# Designing a minibinder for ThiS

The target is the thiamine biosynthesis protein ThiS from unclassified Candidatus Rokubacteria.

Target sequence: MKVILRNPKREVQVAGGRRVKDVLRELEIIPETVLVIRGDTLVTADQMVTDDDTIELRPVMSGGSASRGAPRGEASGEMIGDAS

Starting binder: SSSRKRRISRIEMQKILLKSAKRAVEAGIRMSEEEKEREGRRLVAGYEVSPEMRRMAGRYFKEYFETWQELLRRRS

Modelled complex:
Amino acid sequence: MKVILRNPKREVQVAGGRRVKDVLRELEIIPETVLVIRGDTLVTADQMVTDDDTIELRPVMSGGSASRGAPRGEASGEMIGDAS
Amino acid sequence: SSSRKRRISRIEMQKILLKSAKRAVEAGIRMSEEEKEREGRRLVAGYEVSPEMRRMAGRYFKEYFETWQELLRRRS
């Protein structure tokens, strides 16, 4: 089966016939950090995929880096709109 | 009521949020970014979750809602 990744965008071939979480585990991806798209639908980590499936992984969280309101790059002059 | 709040795993929380986001999008419900995050937090209010998991619920719901909207637009 094909797995489409981001950052950088790349494609990986892995065995199907197992749960999405088992595929993610082989790729060393924490299931809670990604959305899994199969065709025109979202699937959960417990769902089965076959060798004919293609899934795309979309990041949900900006990684494990600190999100303490100090973004990388030009951090000076940060205008934080803390309106909820 | 004799119900007590139960703890849930992060994966169980994601399933709840995904199901609700799908239903809302399919029903044509419109939400602002703030309303999406608030709805995610509301949906887990019946469970015992840490403050951090509750904030993540808001972000998960928003991401699921927006992604599902995008996928449905491709079908029209």

All structures and binding changes here are computed predictions, not measurements.

## 1. L18F+Y60A+R75Q

Q: Is L18F+Y60A+R75Q in the binder predicted to leave binding intact?

A: No, it impairs binding, and the mutant has no reliable pose. In the starting binder, Leu18 rests on target Leu42, Arg75 on target Asp40, and Tyr60 on target Val60 and Met61. Tyr60 also hydrogen-bonds to the backbone of target Glu32, which an alanine side chain cannot do, but any of the changes could be responsible.

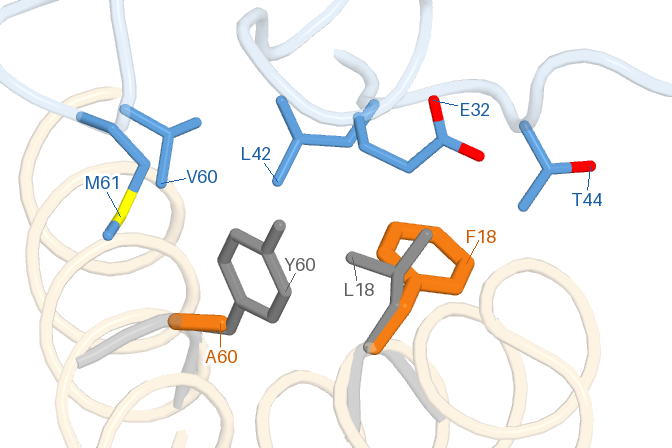
Y60A and L18F overlaid on the earlier pose near target Glu32, Leu42, Val60 and Met61, with old side chains gray, new ones orange and target residues blue. Each close-up shows one of several predicted models, with close polar atoms joined by dashes; the discussion ignores those that don't recur across predictions.

## 2. L71R

Q: Which way does predicted affinity move with L71R?

A: Downward, with no dependable pose. Leu71, in the binder's third helix, lies against target Ile37, Asp40, Thr41 and Leu42. A long, charged arginine probably suits this partly greasy patch poorly, even with an aspartate nearby.

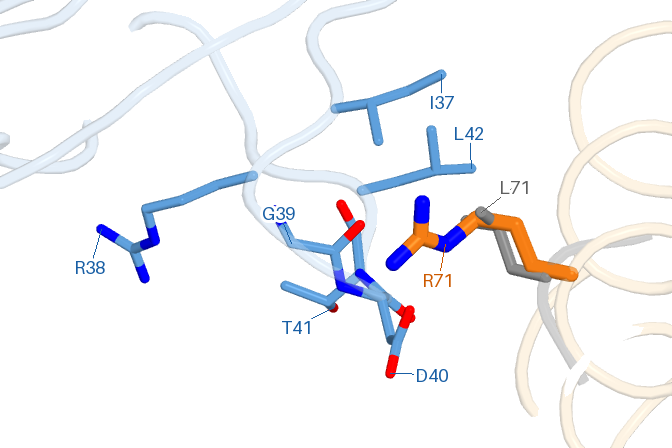
L71R overlaid on the earlier pose beside target Ile37, Asp40, Thr41 and Leu42.

## 3. E34D

Q: Does E34D tend to improve or spoil modelled binding?

A: It seems to do neither. Position 34, in the binder's second helix, has no lasting target contact with either acid. Elsewhere, binder Arg10 gains a salt bridge to target Glu32, Tyr60 packs against that glutamate, and Ile11 meets target Asp46, while Thr67 loses its hydrogen bond to target Arg58. We keep the starting design.

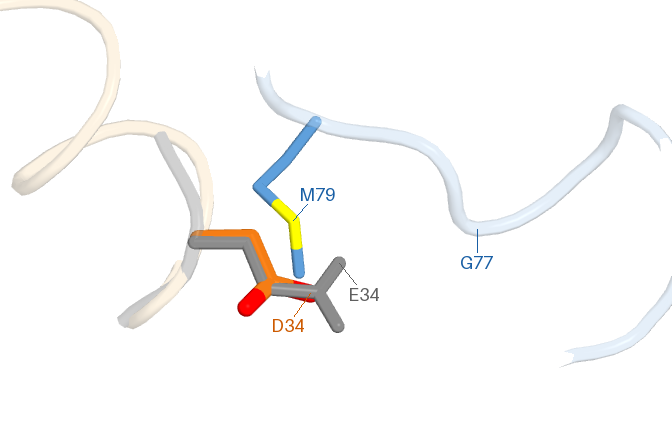
E34D with target Gly77 and Met79.

## 4. Q14M+K15R+R75L

Q: Should I prioritize Q14M+K15R+R75L?

A: No, predicted binding falls and the placement becomes uncertain. In the binder's first helix, Gln14 hydrogen-bonds to the backbone of target Glu32, while Lys15 touches target Thr44 and forms a salt bridge with target Asp46. Methionine cannot replace that hydrogen bond, and leucine removes a positive charge beside target Asp40. Either might matter.

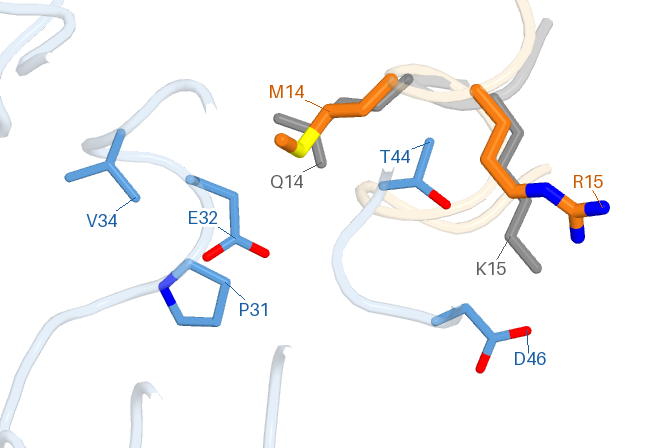
Q14M and K15R near target Glu32, Thr44 and Asp46.

## 5. I11A+R75K

Q: Does modelled binding survive I11A+R75K?

A: It weakens, and no convincing pose emerges. Binder Ile11 only grazes target Glu32, and lysine keeps Arg75's charge, so the contacts offer little explanation.

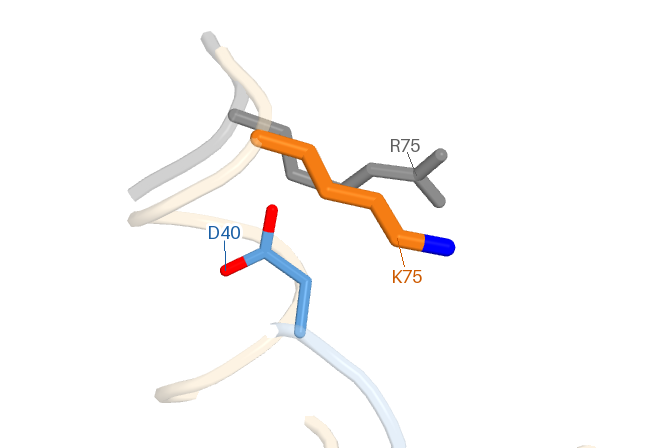
R75K overlaid on the earlier pose beside target Asp40.

## 6. E34N

Q: Where does computed affinity go with E34N?

A: It stays about level, so the starting design stands. Asparagine makes no stable target contact either, suggesting that charge matters little here. Again, binder Tyr60 gains packing on target Glu32 and Thr67 loses its hydrogen bond to target Arg58.

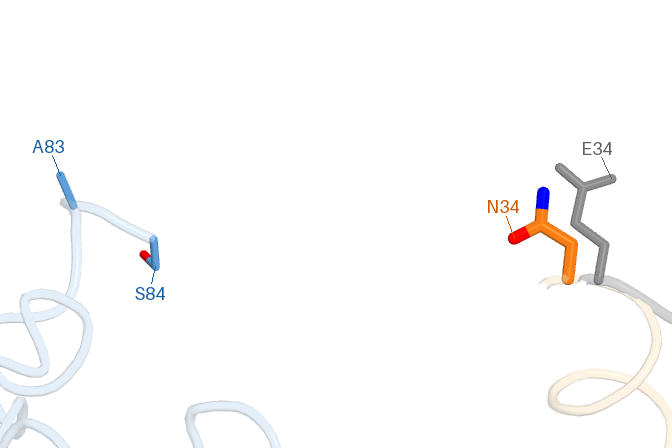
E34N with target Ala83 and Ser84.

## 7. Y64W+E70H

Q: Is Y64W+E70H expected to help or hurt binding?

A: It hurts, leaving no trustworthy pose. Binder Tyr64 sits on target Leu35, and Glu70 forms a salt bridge with target Arg58. Tryptophan may be too bulky, and histidine gives up the negative charge, but the effects cannot be separated.

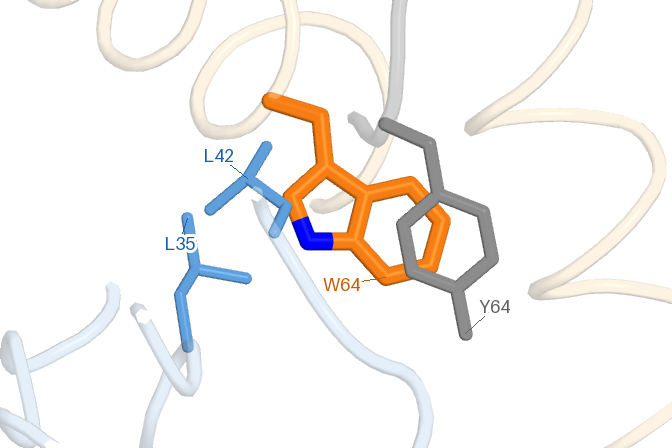
Y64W beside target Leu35 and Leu42.

## 8. L43I+F65Y

Q: Is L43I+F65Y worth prioritizing?

A: Not particularly, as predicted binding is about the same. Neither binder position holds a contact with the target before or after these conservative changes, and we leave both behind.

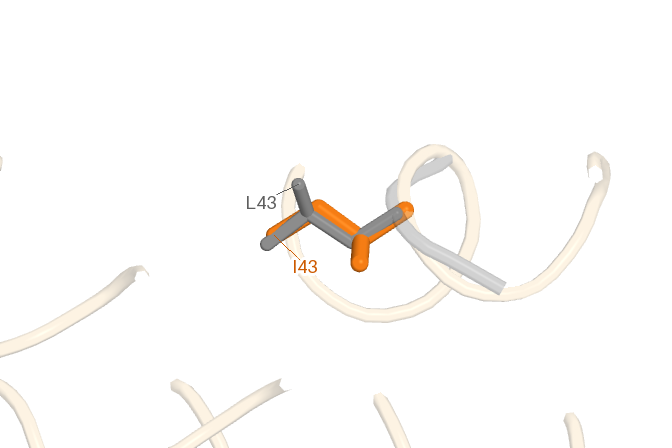
L43I, with no target residue close enough to draw.

## 9. R10V+K36R

Q: Does R10V+K36R leave predicted binding intact?

A: Yes, and it improves it greatly. This becomes the best design so far, and both changes carry forward. Binder Arg10 packed against target Glu32, whereas valine just brushes it. Binder Met56 and Tyr60 now pack on that glutamate, and Ile11 on target Asp46, though Leu71 loses target Leu42.

The smaller side chain may let its neighbors settle around target Glu32. Position 36 stays out of contact, but neither change is tested alone, so they share the credit.

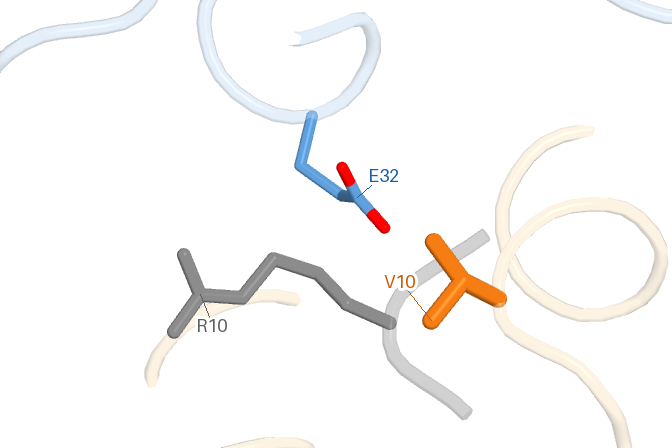
R10V beside target Glu32.

## 10. T67A

Q: In which direction does T67A move modelled affinity?

A: Downward, and the pose shifts. Thr67, in the binder's third helix, spans target Leu35, Ile37 and Leu42. Alanine keeps only Leu42 of these and picks up target Arg58. It is probably too small to cover this hydrophobic patch.

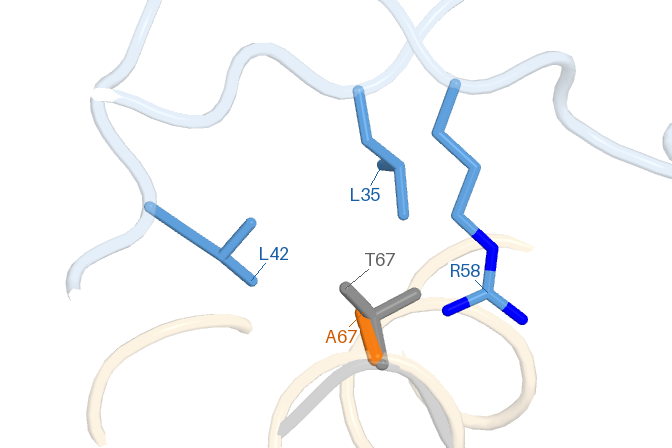
T67A near target Leu35, Leu42 and Arg58.

## 11. Y64L+Q69Y+L71I

Q: Does Y64L+Q69Y+L71I improve or spoil computed binding?

A: It tends to spoil it. Binder position 64 keeps target Leu35 but loses Leu42, position 71 loses target Ile37, and position 69 remains out of contact. The binder shifts, breaking Tyr60's hydrogen bond to target Glu32 and Arg75's salt bridge to target Asp40. New contacts with target Pro31 and Leu35 apparently do not compensate, suggesting that shape matters as well as hydrophobicity.

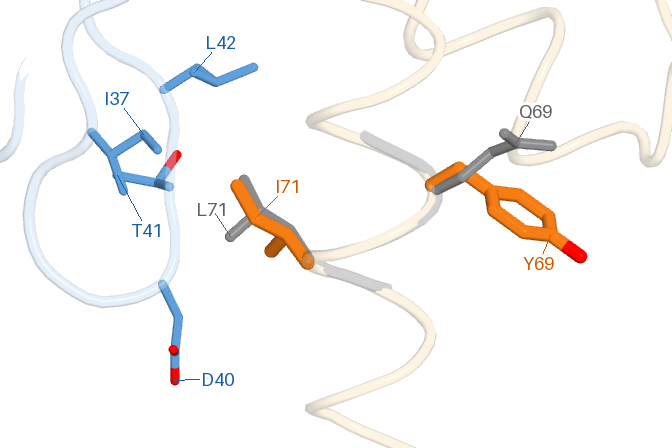
L71I and Q69Y, shown with target Ile37, Asp40, Thr41 and Leu42.

## 12. E70G

Q: Should E70G be high on my list to make?

A: No, predicted binding falls sharply. Glycine loses the salt bridge to target Arg58 and offers no contact in return, while binder Met56 comes off target Glu32. Glycine also favors helices poorly, so it may loosen the helix carrying most of the interface.

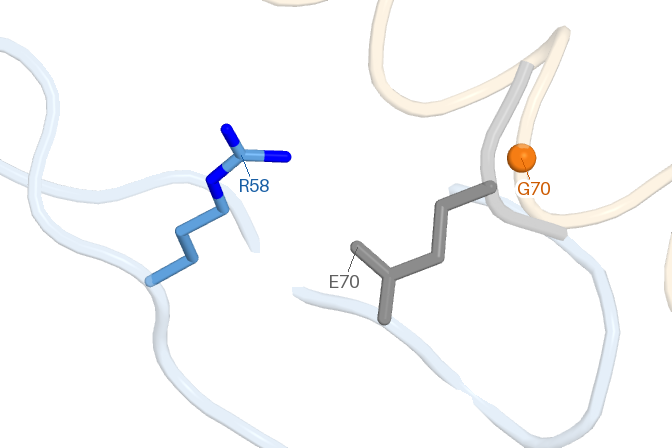
E70G beside target Arg58.

## 13. F61G+Q69E

Q: Does binding hold up in the prediction for F61G+Q69E?

A: No, it declines. Neither binder position has a regular target contact before or after, and Arg74 even gains a salt bridge to target Glu56. The contacts don't explain the loss, though trading phenylalanine for glycine could destabilize the binder's third helix.

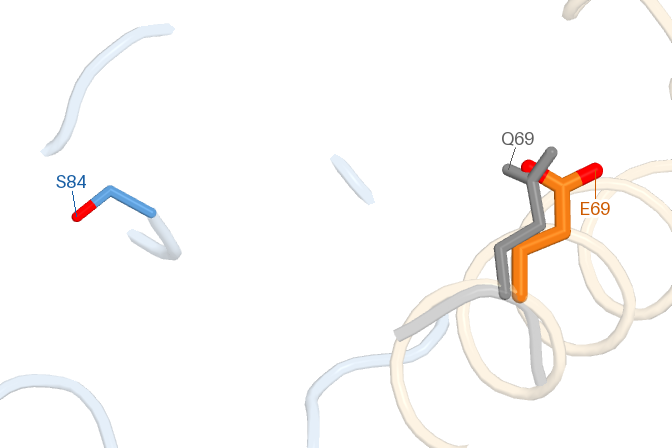
Q69E with target Ser84.

## 14. I11D+L71D

Q: Which way does expected affinity move with I11D+L71D?

A: Steeply downward, with no credible pose. Binder Ile11 lies against target Asp46, and Leu71 against target Ile37, Asp40 and Thr41. Each change replaces hydrophobic packing with an acid beside a target acid, inviting repulsion. Together with L71R, this suggests position 71 dislikes either charge.

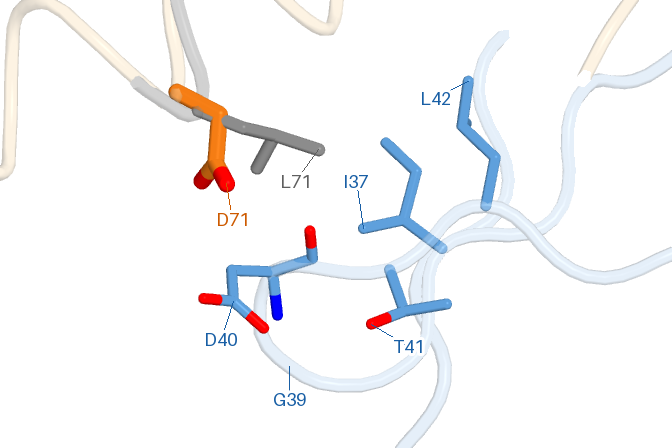
L71D beside target Ile37, Asp40, Thr41 and Leu42.

## 15. A24M+E26K+E70I

Q: Does A24M+E26K+E70I help or harm predicted binding?

A: It helps, and all three changes join the best design so far. The pose shifts, and binder Ile70 only skims target Arg58, while positions 24 and 26 remain out of contact. Glu70's salt bridge is therefore dispensable in this combination, so E70G may have suffered mainly from glycine's flexibility. The contacts do not reveal which change brings the gain.

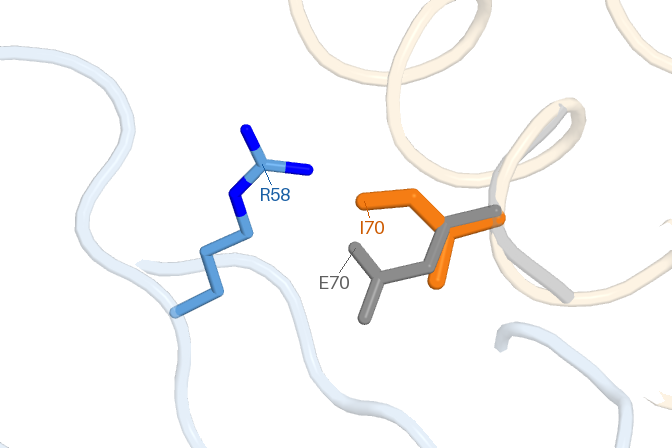
E70I beside target Arg58.

## 16. E52P+T67V+W68V

Q: Does E52P+T67V+W68V deserve priority?

A: No, modelled binding drops heavily and the pose becomes unreliable. Binder Thr67 covers the target's hydrophobic patch and, in the best design so far, hydrogen-bonds to target Arg58. Binder Trp68 lies across target Thr41 and Leu42. Valine lacks both the hydroxyl and the broad ring, while proline could disturb the helix at position 52, which has no target contact. Each could contribute.

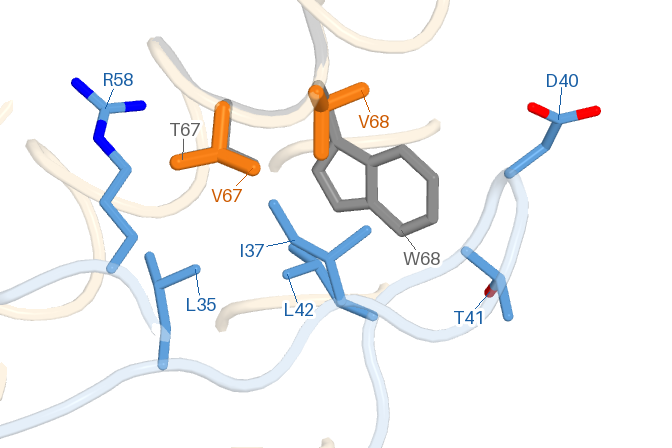
T67V and W68V overlaid on the earlier pose near target Leu35, Ile37, Thr41, Leu42 and Arg58.

## 17. E63V+F65H

Q: Does E63V+F65H preserve computed binding?

A: No, it impairs it. Binder Glu63 touches target Val60 and now forms a salt bridge with target Arg58. Valine keeps the first contact and adds target Leu35, and binder Leu71 regains target Leu42, but the bridge is gone. That trade may be unfavorable, or histidine at the noncontacting position 65 may unsettle the binder.

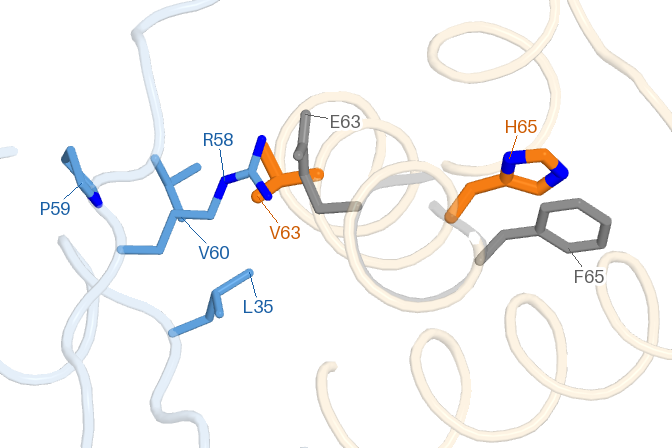
E63V and F65H, shown with target Leu35, Arg58 and Val60.

## 18. R59T+Y60N+E66D

Q: Where does predicted affinity go with R59T+Y60N+E66D?

A: Far down, with no clear placement on the target. Binder Arg59 rests on target Met61, Tyr60 reaches target Val60 and the Glu32 backbone, and Glu66 pairs with target Arg58. All three replacements are shorter and may fall short of those partners. Both mutants lacking Tyr60 fare worse, though neither isolates it.

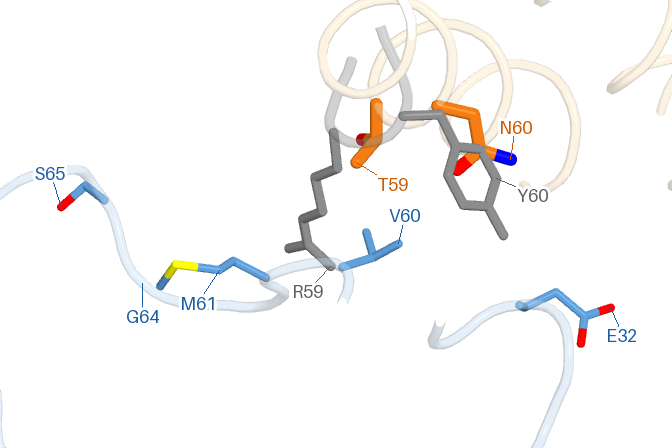
Y60N and R59T near target Glu32, Val60 and Met61.

## 19. L18I

Q: Does L18I tend to improve or spoil modelled binding?

A: It improves it, and we keep the change. Leu18, in the binder's first helix, has only glancing contact with target Leu42 and Thr44 in the best design so far. Isoleucine packs against target Leu42 as the pose shifts. Its branch sits closer to the backbone, which may fit this hydrophobic spot better.

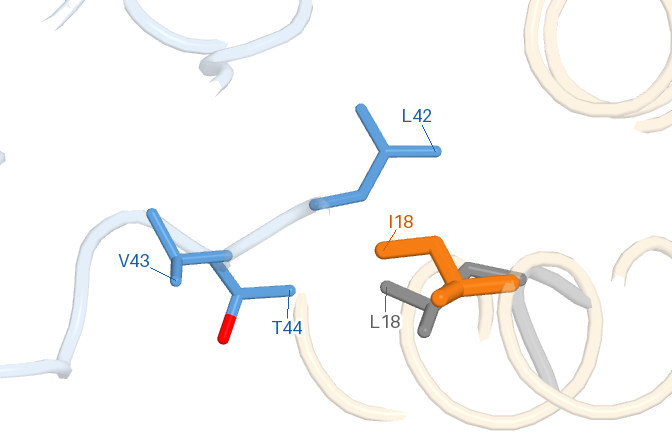
L18I beside target Leu42, Val43 and Thr44.

## What ThiS wants from a binder

The best design overall carries R10V+L18I+A24M+E26K+K36R+E70I. Its predicted binding is far better than the starting binder's, and its interface is modelled with confidence.

Final binder: SSSRKRRISVIEMQKILIKSAKRMVKAGIRMSEEEREREGRRLVAGYEVSPEMRRMAGRYFKEYFETWQILLRRRS

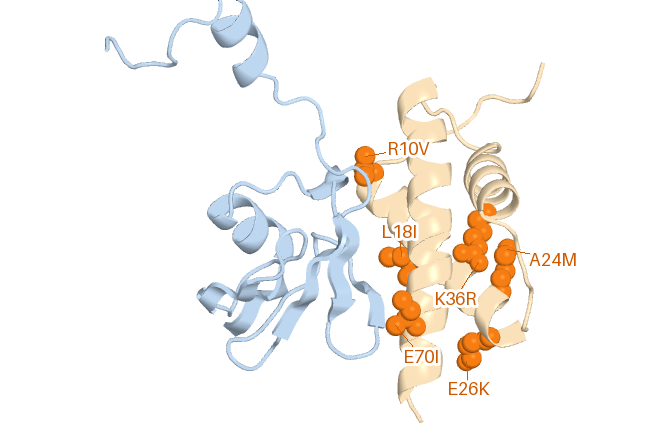
The final complex, with the target pale blue, the binder pale orange and the changed side chains as orange spheres.

The predictions favor close packing over the target's Leu35, Ile37, Thr41 and Leu42 strand surface. The binder supplies it with branched Ile18, aromatic Tyr64 and Trp68, compact Thr67 and nonpolar Leu71. Single changes support isoleucine over leucine at 18, threonine over alanine at 67, and leucine over arginine at 71.

Around that patch, the evidence comes from contacts and combined changes. Binder Tyr60 offers a ring and a hydrogen bond to the backbone of target Glu32, with Met56 packing alongside. The long side chains of binder Arg59 and Glu63 reach target Met61 and Val60. Binder Lys15 and Arg75 place positive charge by target Asp46 and Asp40, and nonpolar Ile11 also rests on Asp46. Valine at binder position 10 and isoleucine at 70 both belong to improved mutants despite making little contact.

The predictions argue against charge at position 71, acids facing the target's aspartates, smaller side chains at the main packing positions, and glycine or proline in the binder's third helix.